# Nanobody variants against a Bacillaceae hydrolase

The target was a hydrolase from Bacillaceae, possibly a single domain of it.

Target sequence: MERYTYYVTMETGQIHREPFDEQVKYYEVLASEHEIHEIERLFEELHNTEYSPDAYTSPLNEKKTQEHRNKQQLILDKIFVSIYELGTEPTKEEIRTMNGLNQRV

Starting nanobody, numbered sequentially along the chain: QLQLVESGGGLVQPGGSLRLSCEASGFSVSDYKMIWYRQAPGKQRELVAFITRHDTIWYADSVKGRFTISRDNAKNTVYLQMNSLRPEDTAIYYCVTEEIGGTTASDYWGKGTPVTVSS

This is the structural model for those sequences.
């Protein structure tokens, strides 16, 4: 499979073949189309958890709220691990020096 | 069936060391990303370290310089060597693998091994 350079934005979950906005932070990865589709699916899964009715509808259900945050974090972790694995060496080095990534991305 | 079994936890004094093991069966540890998480009572689960299929390694800032992840393909085992342990390292430690391209339902988790750091 052919591998191409892609630019991944964590803020919006968008992936591009070329950076088009110098003010947007991109992570540069070298990946096949299949590997990129896997990351896109994870962003879609993350998006679905952000709009879950369970996240909005039950302030008295502390256990469901905690489970929801745990699920979001696991999806974020998977995206993070994938970007690190597929990242160019500059991307990997940037992630190695990053502080506080165990929070919301 | 795929299984992950953690071991090596226990009670240790601050400044001490432990080596956690994660033995896999049903798959080869060289073919998957292998991840250590920990969770203390009442706290959110924390990503501690991972090793990719290409042996690139990442550590959380809270453990850098103190913990070392490694893989022994002959024993089908991943290790977490924990040195200079602190009370805040007290948690249940979990070994996890993820399939690239799989669903979240294909994640495999161990049962966890408890680590207590206390004087």
């Amino acid at each position: 499979m052919e591998r191409y350079t892609y630019y991944v934005t964590m803020e919006t979950g968008q992936i591009h073949r070329e950076p088009f906005d110098e003010q947007v932070k991109y992570y540069e990865v070298l990946a096949s189309e299949h590997e990129i589709h896997e990351i896109e699916r994870l962003f879609e899964e993350l998006h679905n958890t952000e709009y879950s009715p369970d996240a909005y509808t039950s302030p008295l259900n502390e256990k469901k709220t905690q489970e929801h945050r745990n699920k979001q974090q696991l999806i974020l972790d998977k995206i993070f691990v994938s970007i690190y694995e597929l990242g160019t060496e500059p991307t990997k080095e940037e992630i190695r020096t990053m502080n506080g990534l165990n929070q919301r991305v | 069936q795929l299984q992950l079994v953690e071991s090596g936890g226990g009670l240790v004094q601050p400044g001490g060391s432990l080596r956690l093991s994660c033995e896999a069966s049903g798959f080869s540890v060289s073919d998957y990303k292998m991840i250590w998480y920990r969770q203390a009572p009442g706290k959110q689960r924390e990503l501690v370290a991972f090793i990719t299929r290409h042996d690139t390694i990442w550590y959380a800032d809270s453990v850098k310089g103190r913990f070392t992840i490694s893989r022994d393909n002959a024993k089908n085992t991943v290790y977490l060597q924990m040195n200079s342990l602190r009370p805040e390292d007290t948690a249940i430690y979990y070994c996890v693998t993820e399939e690239i391209g799989g669903t979240t339902a294909s994640d495999y988790w161990g049962k966890g091994t408890p680590v207590t750091v206390s004087s």

All structures and binding outcomes came from computational predictions, and none was measured.

## Trial 1

The binder edits F50->Y and G101->L were made in the starting design, the initial reference. F50, in CDR2, had rested against target F80, V81 and Y84, while G101, in CDR3, had grazed target E38. Predicted affinity was far lower. No reliable pose emerged; burying a hydroxyl in a hydrophobic patch may have been costly, but the edits were not separated.

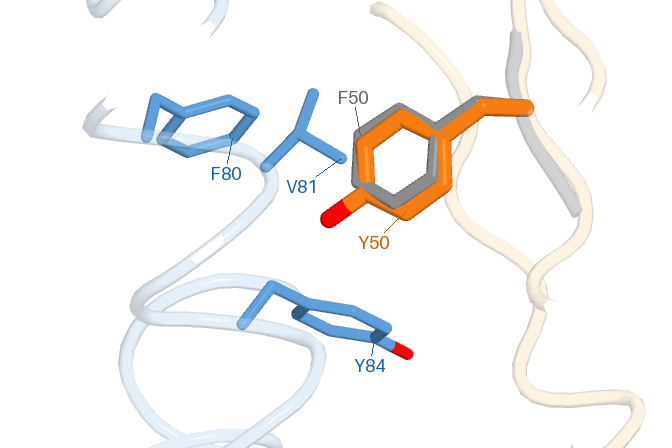
F50->Y on the reference pose, with the old side chain gray, the new one orange and target F80, V81 and Y84 blue. Dashes in these pictures mark polar contacts in a single prediction; the text counts only contacts that most of the models share.

## Trial 2

I57->M in CDR2 accompanied E98->Q in CDR3. The I57 backbone had hydrogen-bonded to target Y84, and E98 had lain against target K78. The variant came out far behind in the prediction and could not be placed confidently. Losing a negative charge beside the lysine was one possible cause.

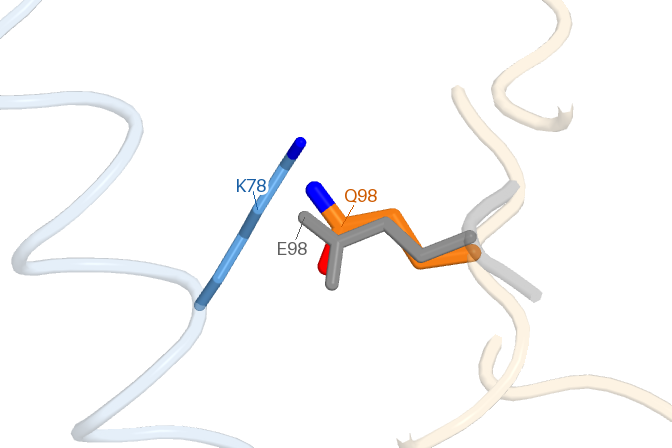
E98->Q overlaid on the reference pose beside target K78.

## Trial 3

T56->F and W58->I altered CDR2, where T56 had touched target Y84 and K92, and W58 had covered target F80 and Y84. This was a much poorer predicted binder. Its pose was uncertain, perhaps because isoleucine could not replace the broad indole surface or phenylalanine crowded the site.

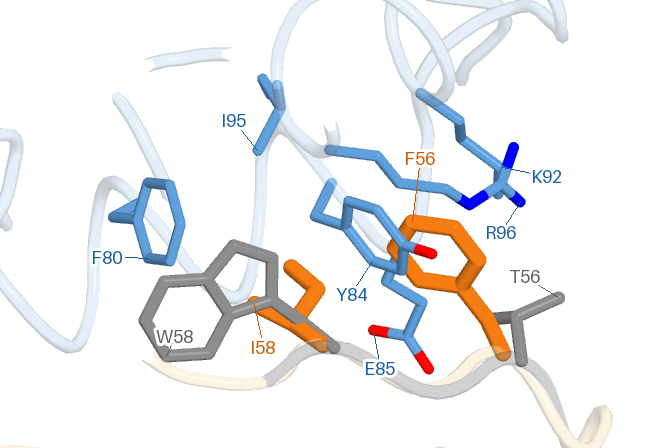
W58->I and T56->F on the reference pose, near target F80, Y84, K92 and I95.

## Trial 4

F50->M alone replaced the CDR2 ring that had met target F80, V81 and Y84. Predicted affinity was much lower, with no dependable pose. Since methionine is also hydrophobic, the patch probably favored the flat, rigid shape of phenylalanine as well as its nonpolar character.

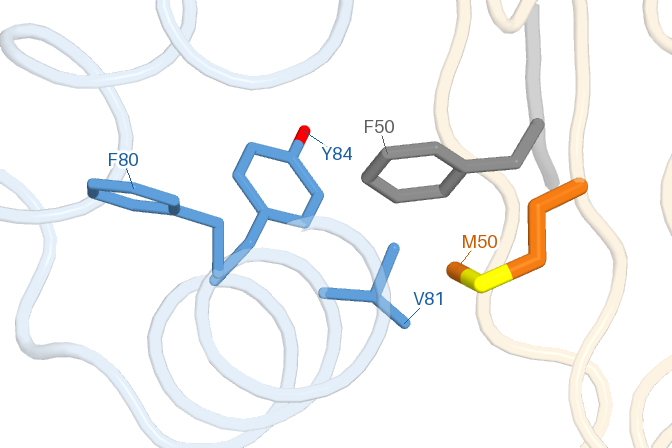
F50->M with target F80, V81 and Y84.

## Trial 5

T56->R and G101->R put arginines into CDR2 and CDR3. T56 had contacted target Y84 and K92, and G101 had brushed target E38. The pair finished far behind in the prediction. No trustworthy contacts were available, though a long, positive side chain may have fitted poorly beside target K92.

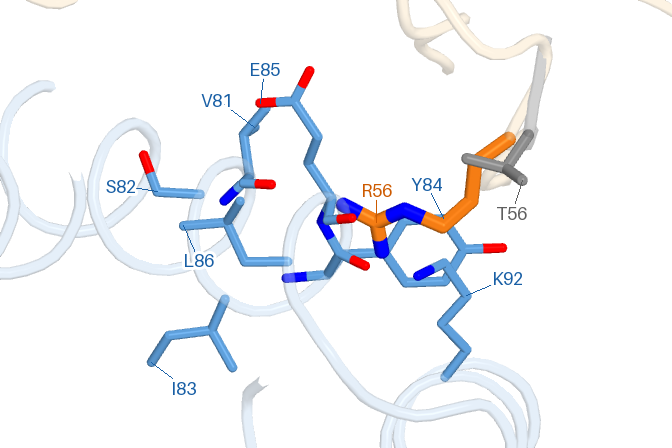
T56->R on the reference pose, near target Y84, E85 and K92.

## Trial 6

I35->Y in CDR1 was combined with I57->T in CDR2. I35 had only just reached target V81, and the I57 backbone had bonded to target Y84. Predicted affinity was essentially unchanged, and the reference stayed. Y35 packed against target V81, T57 kept the backbone bond, and binder L47 moved from target F80 to D77. The fuller packing brought no net benefit.

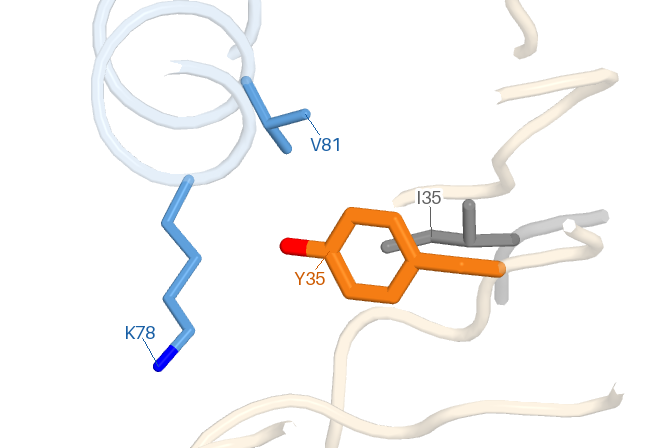
I35->Y with target K78 and V81.

## Trial 7

W58->Q replaced the CDR2 residue lying on target F80 and Y84, and E98->L replaced the CDR3 neighbor of target K78. The result was a poorer predicted binder whose placement was unresolved. Giving up either aromatic packing or charge complementarity could have accounted for this.

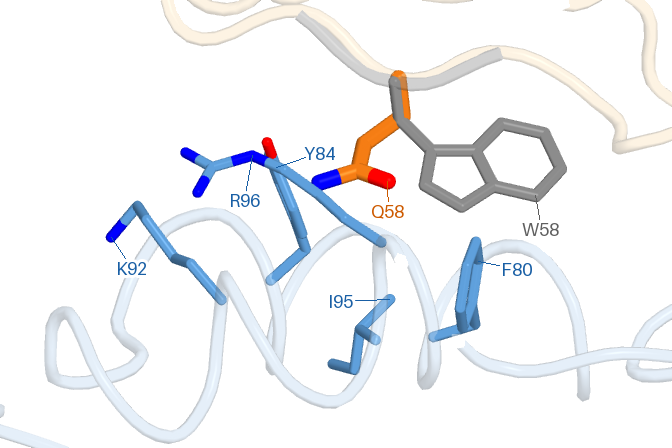
W58->Q on the reference pose, near target F80, Y84 and I95.

## Trial 8

T52->D in CDR2 came with I100->P in CDR3. T52 had packed against target E85, which I100 had lightly touched. The variant fell far behind in the prediction, without a credible pose. Aspartate may have repelled the glutamate, or proline may have distorted the loop.

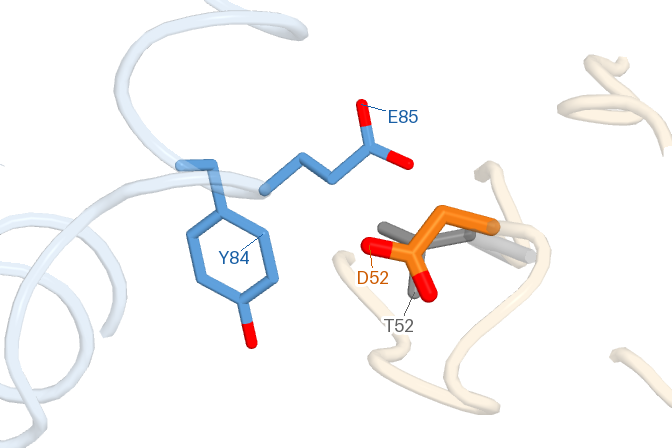
T52->D on the reference pose, beside target Y84 and E85.

## Trial 9

R53->I and E98->A removed charges from CDR2 and CDR3. R53 had formed a salt bridge with target E85, and E98 had adjoined target K78. Predicted affinity was far lower. The complex was not confidently modelled, but the loss of oppositely charged partners offered a plausible explanation.

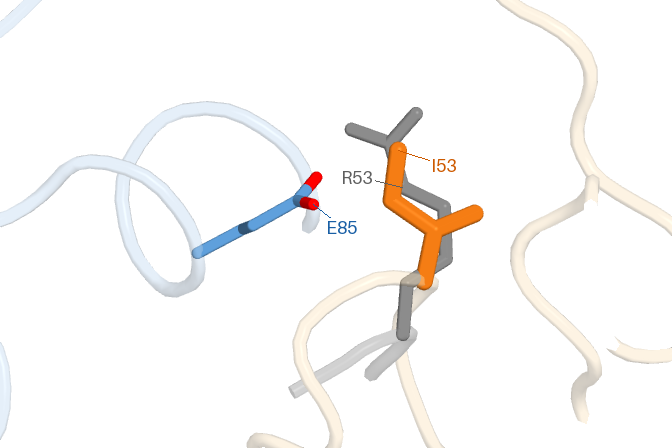
R53->I with target E85.

## Trial 10

T56->I changed the CDR2 contact with target Y84 and K92, while T103->A changed a CDR3 residue with no lasting target contact. A much poorer predicted binder resulted, with no reliable pose. Its interface location made position 56 the likelier cause, although neither edit was tested alone.

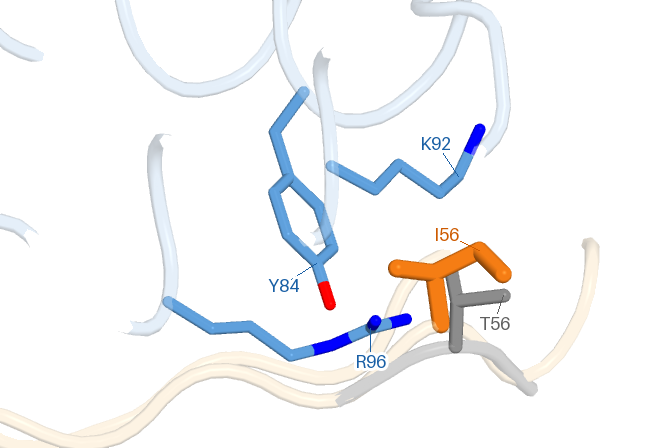
T56->I on the reference pose, near target Y84, K92 and R96.

## Trial 11

E98->Q was paired with T103->E in CDR3. E98 had leaned on target K78, whereas T103 had lacked a consistent partner. The variant came out behind in the prediction, its pose uncertain. If losing the charge at 98 was responsible, an acid elsewhere in the loop did not make up for it.

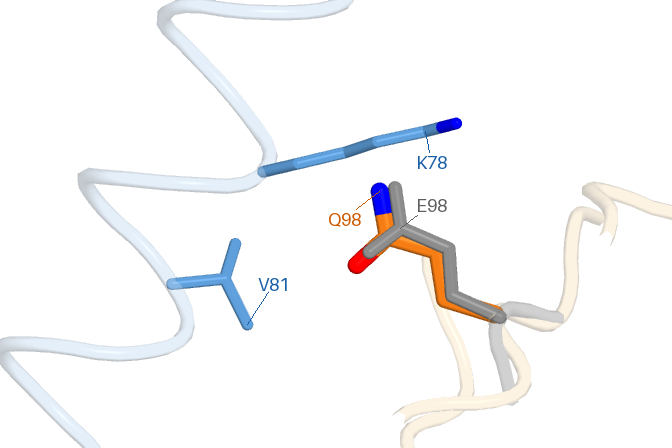
E98->Q on the reference pose, beside target K78 and V81.

## Trial 12

G101->A added a methyl group where CDR3 had skimmed target E38. Predicted affinity was much lower, and no convincing pose was found. So marginal a contact did not explain the drop; an effect on loop conformation in this sequence was possible.

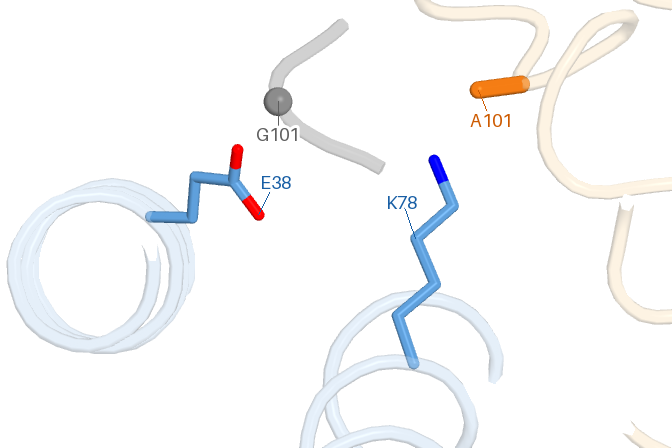
G101->A on the reference pose, with target E38 and K78.

## Trial 13

T104->V exchanged a hydroxyl for a methyl at a CDR3 residue that had hydrogen-bonded to target E45. The variant came out about level in the prediction and was not kept. The pose shifted, and V104 settled against target K78. The new packing may have offset the lost bond, or that bond may have mattered little.

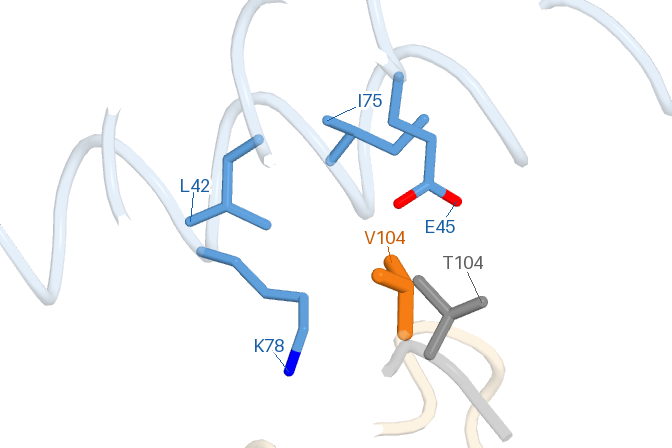
T104->V with target L42, E45, I75 and K78.

## Trial 14

R53->Y and G101->Y replaced the CDR2 salt-bridge partner of target E85 and the CDR3 glycine bordering target E38. This was a far poorer predicted binder, with no well-defined placement. Tyrosine could not supply the arginine's charge, but the CDR3 edit might also have contributed.

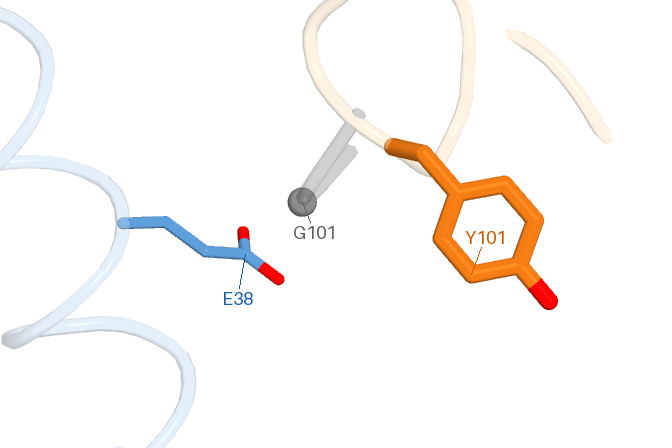
G101->Y on the reference pose, beside target E38.

## Trial 15

T104->H and D107->T both lay in CDR3. T104 had hydrogen-bonded to target E45, and D107 had made a salt bridge with target K78. Predicted affinity was far lower, and the pose was unresolved. Because valine had been tolerated at 104, the lost salt bridge was a reasonable suspect, though histidine's bulk was not excluded.

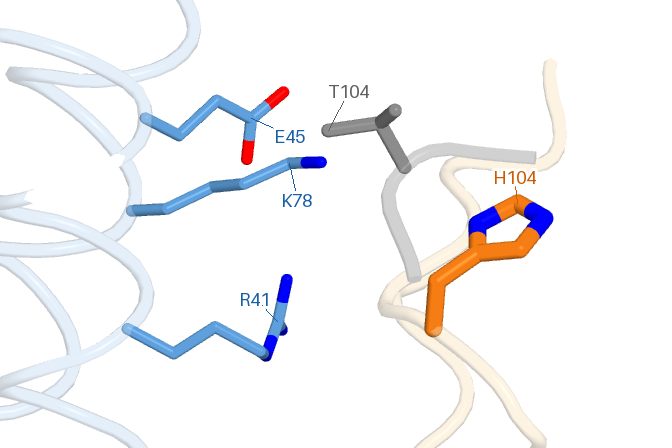
T104->H on the reference pose, near target R41, E45 and K78.

## Trial 16

I57->T was made alone, at the CDR2 position whose backbone had bonded to target Y84. It came out ahead in the prediction and became the reference. That bond persisted, while binder E46 and L47 gained contacts with target N102. L47 also reached target D77, and both L47 and W58 lost their packing against target F80. The benefit therefore seemed indirect, and I35->Y had probably cancelled it in trial 6.

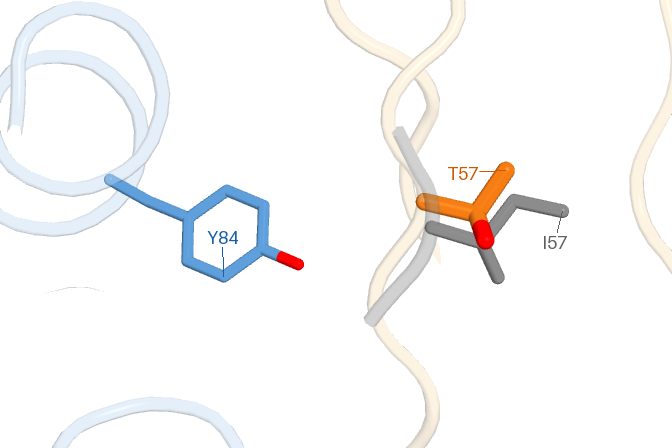
I57->T with target Y84.

## Trial 17

S28->T in CDR1 and S106->T in CDR3 were added to the new reference. S28 had made no persistent target contact, and S106 had grazed target K78. Predicted affinity was higher, so both edits were carried forward. Neither threonine engaged the target steadily, leaving the gain unexplained by contacts.

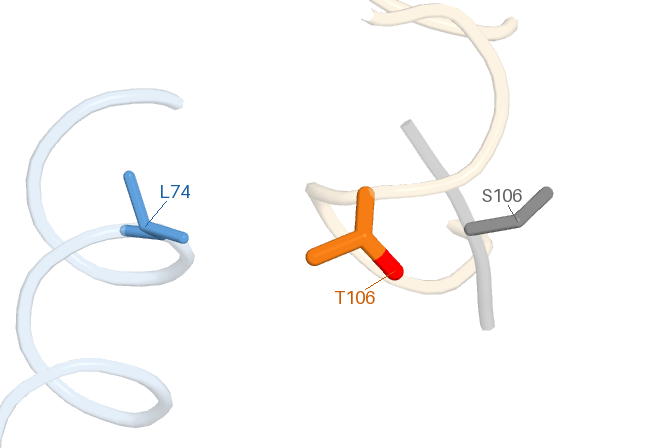
S106->T near target L74, with the previous binder overlaid on the new pose.

## Trial 18

G101->R and T104->Q altered CDR3. G101 had faintly touched target E38 and R41, and the T104 backbone had hydrogen-bonded to target E45. The variant was a far better predicted binder and became the reference. Neither new residue held a target contact, and binder R45 lost its packing against target L74. The loop may have rearranged favorably, but neither edit could be credited alone. Set against trials 5 and 12, this suggested that tolerance at 101 depended on the substitute and the surrounding sequence.

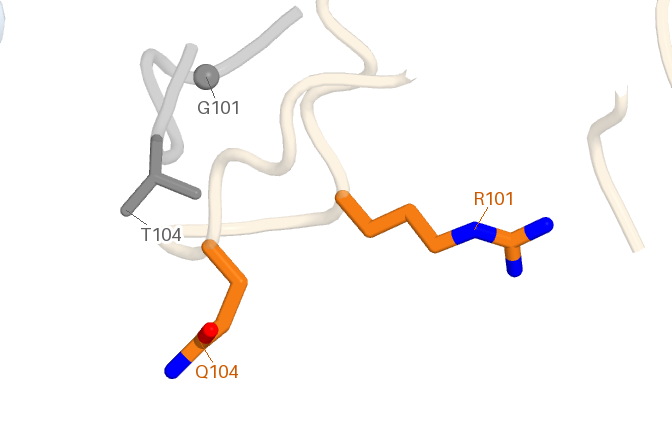
T104->Q and G101->R, with the previous binder overlaid on the new pose.

## Final design and target preferences

The best design came from trial 18 and carried S28->T, I57->T, G101->R, T104->Q and S106->T. Its predicted affinity was far higher than that of the start, and its interface was confidently modelled.

Final sequence: QLQLVESGGGLVQPGGSLRLSCEASGFTVSDYKMIWYRQAPGKQRELVAFITRHDTTWYADSVKGRFTISRDNAKNTVYLQMNSLRPEDTAIYYCVTEEIRGTQATDYWGKGTPVTVSS

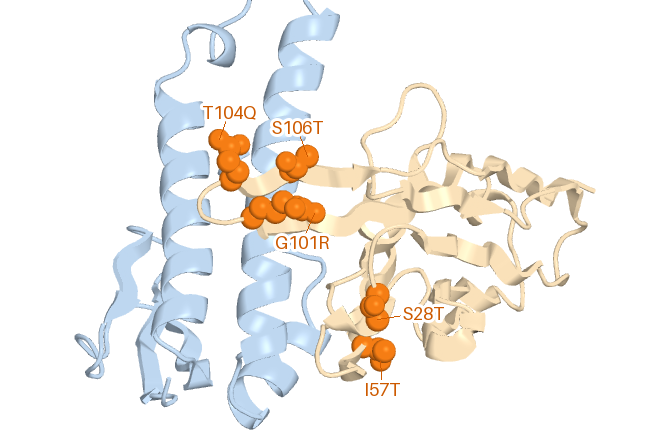
The final complex, with the target pale blue, the binder pale orange and side chains differing from the start as orange spheres.

The predictions favored aromatic side chains over the target's helical patch of F80, V81 and Y84. Binder F50 covered it, helped by L47 and W58, and W58 also reached target I95 and N99. From the binder framework, Y37 and W109 met target L74, while Y37, D61 and K64 hydrogen-bonded to target D77, N99 and the R96 backbone, respectively.

Around this core, the predictions favored complementary charges. Binder K33 and R53 paired with target E85, and binder E98 and D107 with target K78. R53 also bridged to target E38, and E98 to target R41. Threonine was preferred to isoleucine at binder position 57, and the combination of R101 and Q104 was favored despite lacking steady contacts.

The clearest binder edits to avoid were F50->M and, in the starting sequence, G101->A. Variants replacing T52, R53, W58, E98 or D107, or enlarging T56, also had lower predicted affinity, although that evidence came only from paired edits.